# Mutating a minibinder against a Fido domain protein

The target is a Fido domain-containing protein from Bacillales. Its binding site combines helix and loop residues from two stretches far apart in sequence.

Target sequence: MKQPYNLPLLPVSFTPETELSFYKKVVEATSKLEKLKQKMNDSLVSESFMALLTLQESVQSTRIEGTQVTFSEMLEDEMDQGMDWEKIEVRNYRRALQIGVEAINTGYPVSERLLRRMHSELMAEARGSKGDGGEYRKVQNFIGPSKDIKDASYIPPEPQYLGEYMSNLEHFINGHPYKQQSNGDLHGLIKTAIVHAQFESIHPFLDGNGRLGRILIVLHMMKENLIDSPSFFLSEELEKERFRYYALLNGVRGVGEKTPNWENWIHFFLDATIRMAEKQYNKLDQAEDLYHEGLQKLSSGSSKHVWGMVMKFPITSVKQVEHHSDLAASTIRKAFRELTDKQMVFSDDRQRNKRFFQYDLIRIMTD

Starting 72-residue minibinder: GPLTVREAEVEFFKHKLQFEKYYLRWKGGQKEVRDIVLELIEKMEELKDIVKEDKKLMEYLKKAKELEKEIR

Co-folded model of the target and the binder:
């Protein structure tokens, strides 16, 4: 019978040569992240864009775990809350992320208590849930291609050690009140890569570890002041590179490698950060251009207001805009007629609750 | 009347979004949507000459045509 891997506790040591190789990419990644941060701070569409990015992250992160629902379906779900398990999982991811972000913004640490709280939200009403959200597993689990432990590629620590591992992780993230941490000098991006991989290797819950660990990336980056808001996400790149992502996580915990391969994982993480920071900057820039070009085409304050609502809700309805504004329904209908006449939105065939689509914005987000 | 380039690009993208939705349903076991998936590929292909300057849409069409082989 295969045995649990003897997972080392943090910190992780690197040679000066290996650290230098990371810092060449840290410089580029930090430059890209700072440009994105500045753009978000200066942009009139930042709040709307951040909401769209968060929804896209929620779709992409759950898709890594096999949930098959599209971004456009979830945009429509804002108006109708579907009871499909796929949509519930995406909404739960977004809610768990929001809880974490609010905690960090109010000065709470990235703690075991916070992680358990977010896990509880993540697992609420989920398929196969047994009411164990927020609770560390009490049985041995494993990671592998089948449900047979003999086929397991990785067996995480036994349940009786989870408290020790999670306390060690919490101290690595937040600092120990009575001990100096040896990794305290590592750049926050390198620490974030380590935090994510270690959390996944501990694997403290029966289910939801992948999703929660991806939320943890965002929270740790916020804690390290690498981003000011949930304006940067990796799950699109991680989904695109899913097999390599899983292989590199396995390499960290000795699967297929003689020793833990932190170097390859951290390089992959930094490369993904560089690519996604640039991509998200370009999406925001395009969303800004779309917004400003639209404003220049419009004749009335009411139409401009509705256009702003469309930038937040690119699949929307008169009812939804009325709910989020002080405008009367008749004024909103008039605005949608102007937007439609100018090919700024397109409608469906519904007789009741007709929907309006800003396809340019959806394309910006999903290209 | 004939579609402008903008109208064709929007129509193509509308079909792309529907294709993504139904392809996932088909791949997930809902075999009854197979003909809808194939029809959406055909609708995207019918627009290719009008949208040919849009590299991203043409790249997507190429990928959809490769998936068509699996679906048939």
């Amino acid at each position: 019978m295969k045995q649990p891997y003897n997972l080392p506790l943090l910190p992780v040591s690197f040679t000066p040569e290996t650290e230098l190789s990371f810092y060449k990419k840290v410089v580029e990644a930090t430059s890209k992240l700072e440009k994105l941060k500045q753009k978000m701070n200066d942009s009139l569409v930042s709040e709307s864009f951040m909401a769209l990015l968060t929804l896209q992250e929620s779709v992409q992160s759950t898709r890594i775990e096999g949930t098959q629902v599209t971004f456009s379906e979830m945009l429509e779900d804002e108006m109708d809350q579907g009871m499909d398990w796929e949509k519930i999982e995406v909404r739960n991811y977004r809610r768990a992320l929001q809880i974490g972000v609010e905690a960090i913004n109010t000065g709470y640490p990235v703690s075991e208590r916070l992680l358990r709280r977010m896990h509880s939200e993540l697992m609420a009403e989920a398929r196969g849930s047994k009411g164990d959200g927020g609770e560390y597993r009490k049985v041995q689990n494993f990671i592998g291609p089948s449900k047979d432990i003999k086929d397991a590629s990785y067996i995480p620590p036994e349940p009786q050690y989870l408290g020790e591992y999670m306390s060690n992780l919490e101290h690595f993230i937040n600092g120990h009140p009575y001990k100096q941490q040896s990794n305290g000098d590592l750049h926050g991006l390198i620490k974030t890569a380590i935090v994510h991989a270690q959390f996944e290797s501990i694997h403290p819950f029966l289910d939801g570890n992948g999703r929660l660990g991806r939320i943890l990336i965002v929270l740790h980056m916020m804690k390290e002041n690498l981003i000011d808001s949930p304006s940067f996400f990796l799950s699109e790149e991680l989904e695109k590179e899913r097999f390599r992502y899983y292989a590199l996580l396995n390499g960290v915990r000795g699967v297929g490698e003689k020793t833990p391969n932190w170097e390859n994982w951290i390089h992959f993480f930094l490369d993904a950060t560089i690519r996604m920071a640039e991509k998200q900057y370009n999406k925001l820039d395009q969303a800004e251009d779309l917004y400003h070009e639209g404003l220049q085409k419009l004749s009335s304050g009411s139409s401009k207001h509705v256009w702003g609502m469309v930038m937040k809700f690119p699949i929307t309805s008169v009812k939804q805009v009325e709910h989020h504004s002080d405008l009367a329904a008749s004024t909103i209908r008039k605005a949608f007629r102007e937007l439609t006449d100018k090919q700024m939105v397109f409608s469906d065939d519904r007789q009741r609750n007709k929907r309006f689509f800003q396809y340019d914005l959806i394309r910006i987000m999903t290209d | 009347g004939p579609l402008t380039v903008r109208e064709a690009e929007v129509e193509f993208f509308k079909h792309k979004l529907q294709f993504e939705k139904y392809y996932l349903r088909w791949k997930g076991g809902q075999k009854e949507v197979r003909d809808i998936v194939l029809e959406l590929i055909e609708k995207m292909e019918e627009l290719k000459d009008i949208v040919k300057e849009d590299k991203k849409l043409m790249e997507y069409l190429k990928k959809a045509k490769e998936l068509e082989k699996e679906i048939r």

All structures and effects on binding described here are computer predictions, not laboratory measurements. Each round mutates the template, meaning the best binder so far.

## Round 1: F13→E + E20→S + L24→H

How do these helix 1 mutations fare? The calculation strongly disfavors them. F13 lies against target Y359, I362 and R363; glutamate forms a salt bridge with R363 but gives up I362. H24 hydrogen-bonds to target Q68 while leaving V69, and position 20 still only grazes target T70. Lost hydrophobic contact may outweigh the new polar bonds.

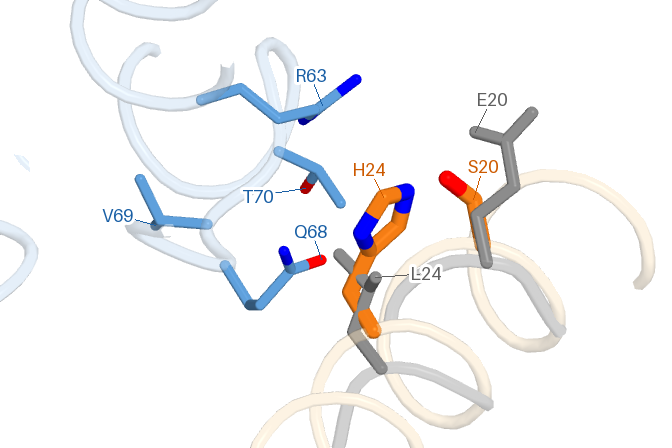
L24→H and E20→S near target R63, Q68, V69 and T70, with old side chains gray, new ones orange and target residues blue. The close-ups each come from a single predicted structure, whose polar contacts are dashed; a bond that most other predictions lack is treated as absent in the text.

## Round 2: K21→H

What happens with histidine at this helix 1 position? It is disfavored. K21 rests against target E73, and histidine makes a hydrogen bond there instead. A long, positively charged lysine may suit that acidic neighbor better than a mostly neutral ring.

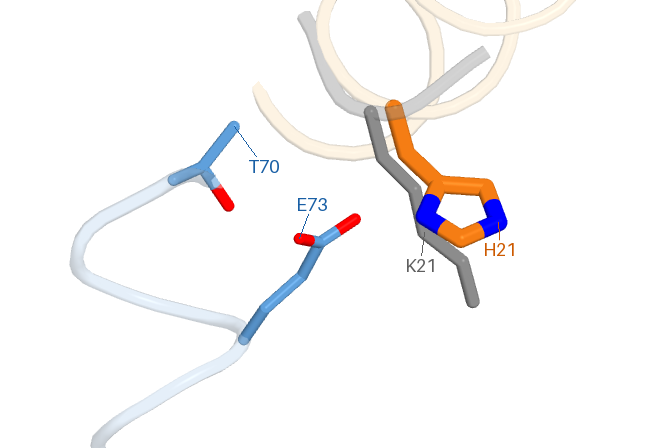
K21→H with target T70 and E73.

## Round 3: F13→W + G28→Q

How are two larger helix 1 side chains received? The calculation disfavors them heavily. Tryptophan keeps target Y359 and R363 and reaches D367, but loses I362. Q28 meets target Q68 more fully than glycine does. As in round 1, binder E7 loses its hydrogen bond to target Q343, so the helix may sit differently.

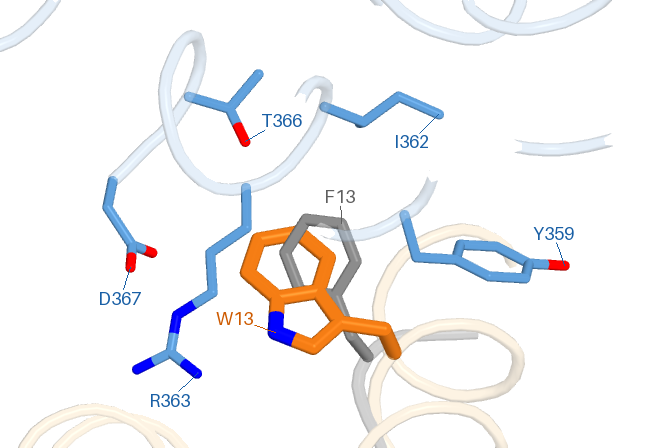
F13→W with target Y359, I362, R363, T366 and D367.

## Round 4: R6→N

What does asparagine do early in helix 1? This single mutation is strongly disfavored. R6 hydrogen-bonds to the backbone of target Q343 and forms a salt bridge with target D360. Asparagine keeps neither, presumably because it lacks arginine's reach and charge.

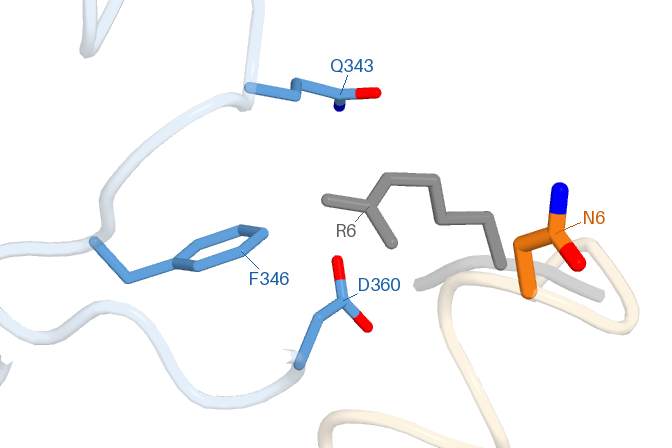
R6→N with target Q343, F346 and D360.

## Round 5: Q30→R

What comes of arginine in the loop after helix 1? The calculation favors it, and it joins the template. Neither side chain holds a lasting contact with the target in this comparison, so the contacts leave the gain unexplained.

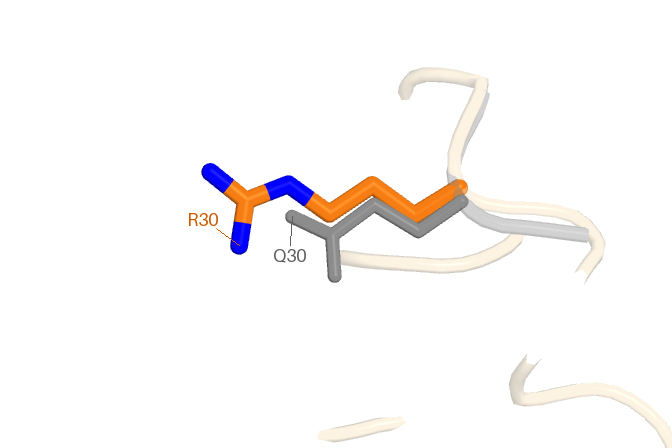
Q30→R, with no target residue near enough to draw.

## Round 6: E20→D + V33→N

How does this pair in helices 1 and 2 compare? It is favored, and both mutations carry forward. E20 leans on target T70 in the current template, whereas the shorter aspartate only brushes it. Position 33 stays off the target. Neither observation accounts for the improvement.

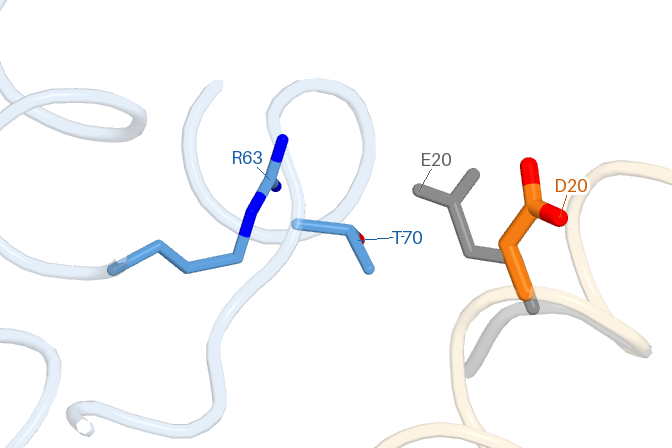
E20→D with target R63 and T70.

## Round 7: L57→F

What is the effect of an aromatic ring here in helix 3? The calculation disfavors it, and the template keeps leucine. Both side chains lie against target R363, so the contacts offer no clear reason.

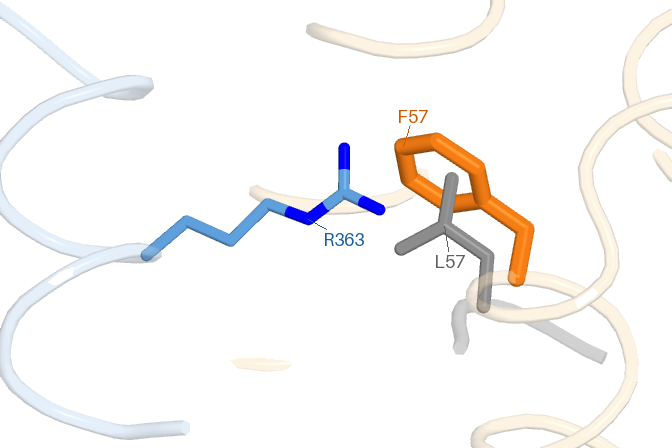
L57→F with target R363.

## Round 8: L17→I + K21→L

Where do these two helix 1 substitutions lead? They are strongly disfavored. L17 spans target S72, Y359 and I362, but isoleucine retains only S72. L21 touches target T70 and E73 without offering a positive charge. Binder K56 and Y60 also lose target D367. Isoleucine, which branches nearer the backbone, may fit poorly, though its share is not isolated.

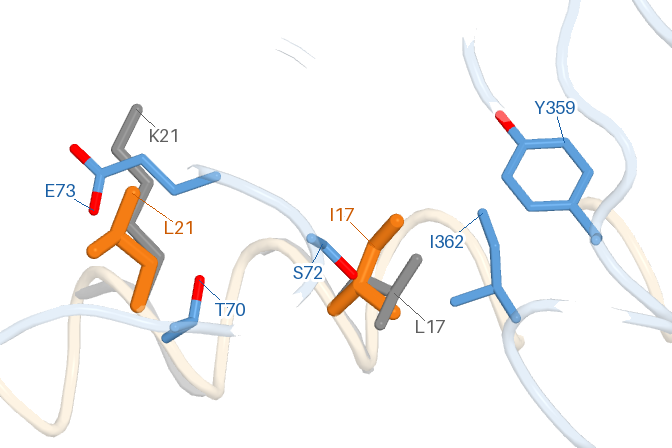
L17→I and K21→L with target T70, S72, E73, Y359 and I362.

## Round 9: E9→R + V37→L + L57→F

What results from one mutation in each helix? The calculation favors the set, which enters the template. R9 comes near target R363, a normally repulsive pairing, while L37 stays off the target and F57 rests on R363 as leucine does. Binder R25 gains contact with target Q68, including a backbone hydrogen bond. Meanwhile, binder R30 loses a salt bridge to target E86 that is present in the preceding template. No single mutation can take the credit, and the contacts give no clear explanation.

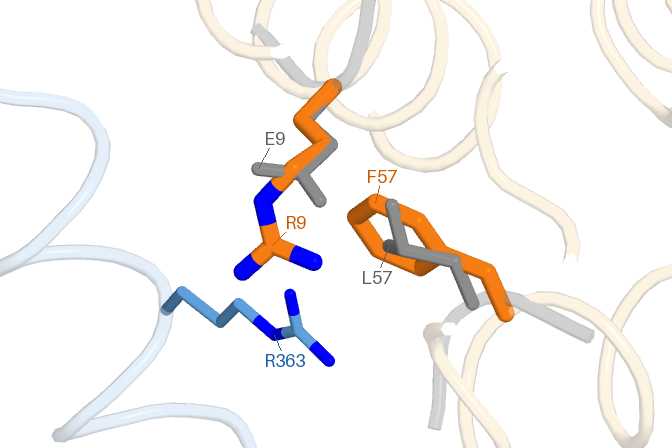
L57→F and E9→R with target R363.

## Round 10: K14→M + L24→H + F57→E

How does this trio in helices 1 and 3 perform? It is disfavored by a wide margin. M14 trades target Y359 for F357. H24 hydrogen-bonds to target R63 but abandons Q68 and V69, and E57 adds a salt bridge to target R363. Binder L17 also loses target Y359 and I362. Again, new polar bonds seem not to repay lost packing.

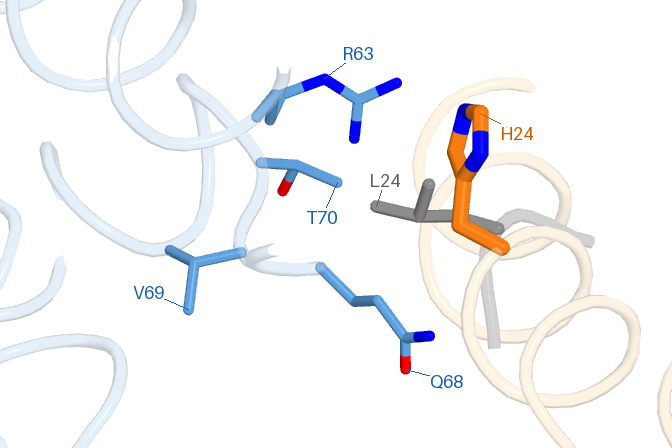
L24→H with target R63, Q68, V69 and T70.

## Round 11: E7→G + R9→L + K21→Q

What follows when helix 1 sheds these charges? The calculation disfavors the result. Glycine removes E7's hydrogen bond to target Q343 and may loosen the helix. Q21 still touches target E73, but is neutral. L9 ends the close approach of positive charges at target R363, yet any relief appears insufficient.

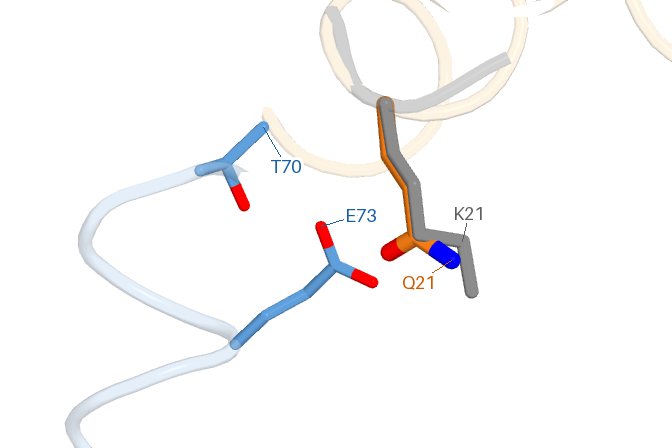
K21→Q with target T70 and E73.

## Round 12: L17→Q + R25→K

What do these helix 1 replacements bring? Together they are disfavored. Q17 hydrogen-bonds to target S72 but leaves Y359 and I362. K25 preserves the salt bridge to target E73 and the bond to the target Q68 backbone, though it no longer nestles against Q68. Either packing loss could be responsible.

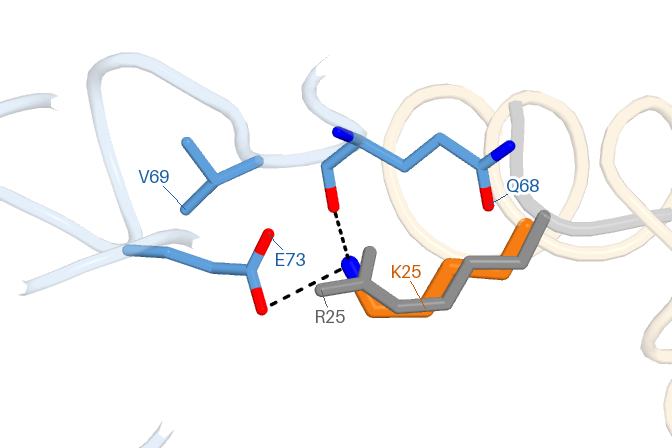
R25→K with target Q68, V69 and E73.

## Round 13: R9→Q + L17→V + F57→Y

How does the calculation judge this combination? It strongly disfavors it. V17 loses target Y359 and I362 and only skims S72, probably because valine is too short. Q9 makes no lasting contact, Y57 hardly reaches target R363, and binder D54 loses its salt bridge to that arginine. Binder Y60 gains contacts with target R363 and D367, apparently too little to compensate.

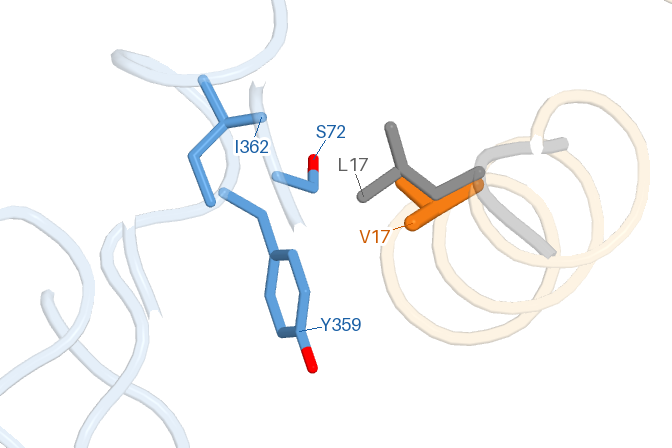
L17→V with target S72, Y359 and I362.

## Round 14: F57→L

What if leucine returns to this helix 3 position? The calculation is essentially indifferent, so F57 stays. Both residues lie against target R363. Together with round 7, this suggests that the gain in round 9 owes little to phenylalanine.

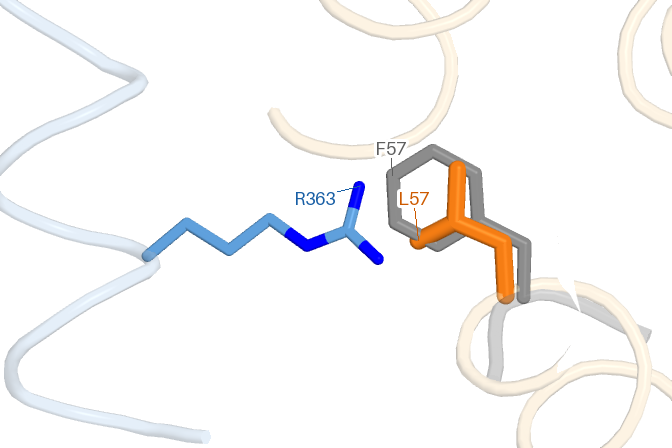
F57→L with target R363.

## Round 15: R6→V + R9→A + F13→V

What happens when these helix 1 side chains shrink? The design is heavily disfavored. V6 merely grazes target Q343 and F346, without arginine's hydrogen bond or its salt bridge to target D360. V13 keeps target Y359 but loses I362 and R363, and A9 is out of contact. Binder E7 also loses its bond to target Q343. Round 4 suggests that losing R6 could alone be costly.

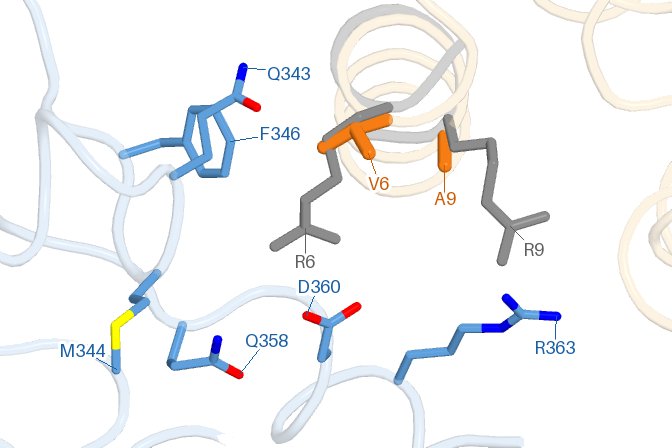
R6→V and R9→A with target Q343, M344, F346, Q358, D360 and R363.

## The final design

The best design is the template from round 9, carrying E9→R + E20→D + Q30→R + V33→N + V37→L + L57→F. The calculation strongly favors it over the start, and its predicted interface is confident.

Final sequence: GPLTVREARVEFFKHKLQFDKYYLRWKGGRKENRDILLELIEKMEELKDIVKEDKKFMEYLKKAKELEKEIR

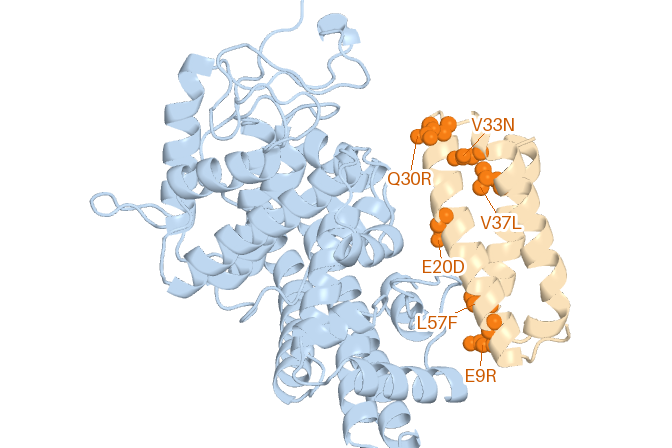
The final complex, with the target pale blue, the binder pale orange and side chains that differ from the start as orange spheres.

## What does this target want from a binder?

The predictions favor an interface carried by helix 1. The clearest preference is arginine at binder position 6, reaching target D360 and the Q343 backbone, with binder E7 also bonding to Q343. In the middle, binder V10, F13, K14 and L17 cover target Y359, and F13 and L17 also meet target I362. Every design replacing F13 or L17 loses I362 contact at that position and is disfavored, although each includes other mutations.

Farther along, the predictions favor positive K21 and R25 beside target E73, and hydrophobic L24 against target R63, Q68 and V69. Outside helix 1, binder D54 pairs with target R363, and either leucine or phenylalanine serves at position 57 in the final background.

The models argue against shortening R6, removing the positive charge at 21, or trading hydrophobic packing for a new hydrogen bond or salt bridge. The favored mutations lie at the edge of the interface or away from it, leaving its central side chains intact.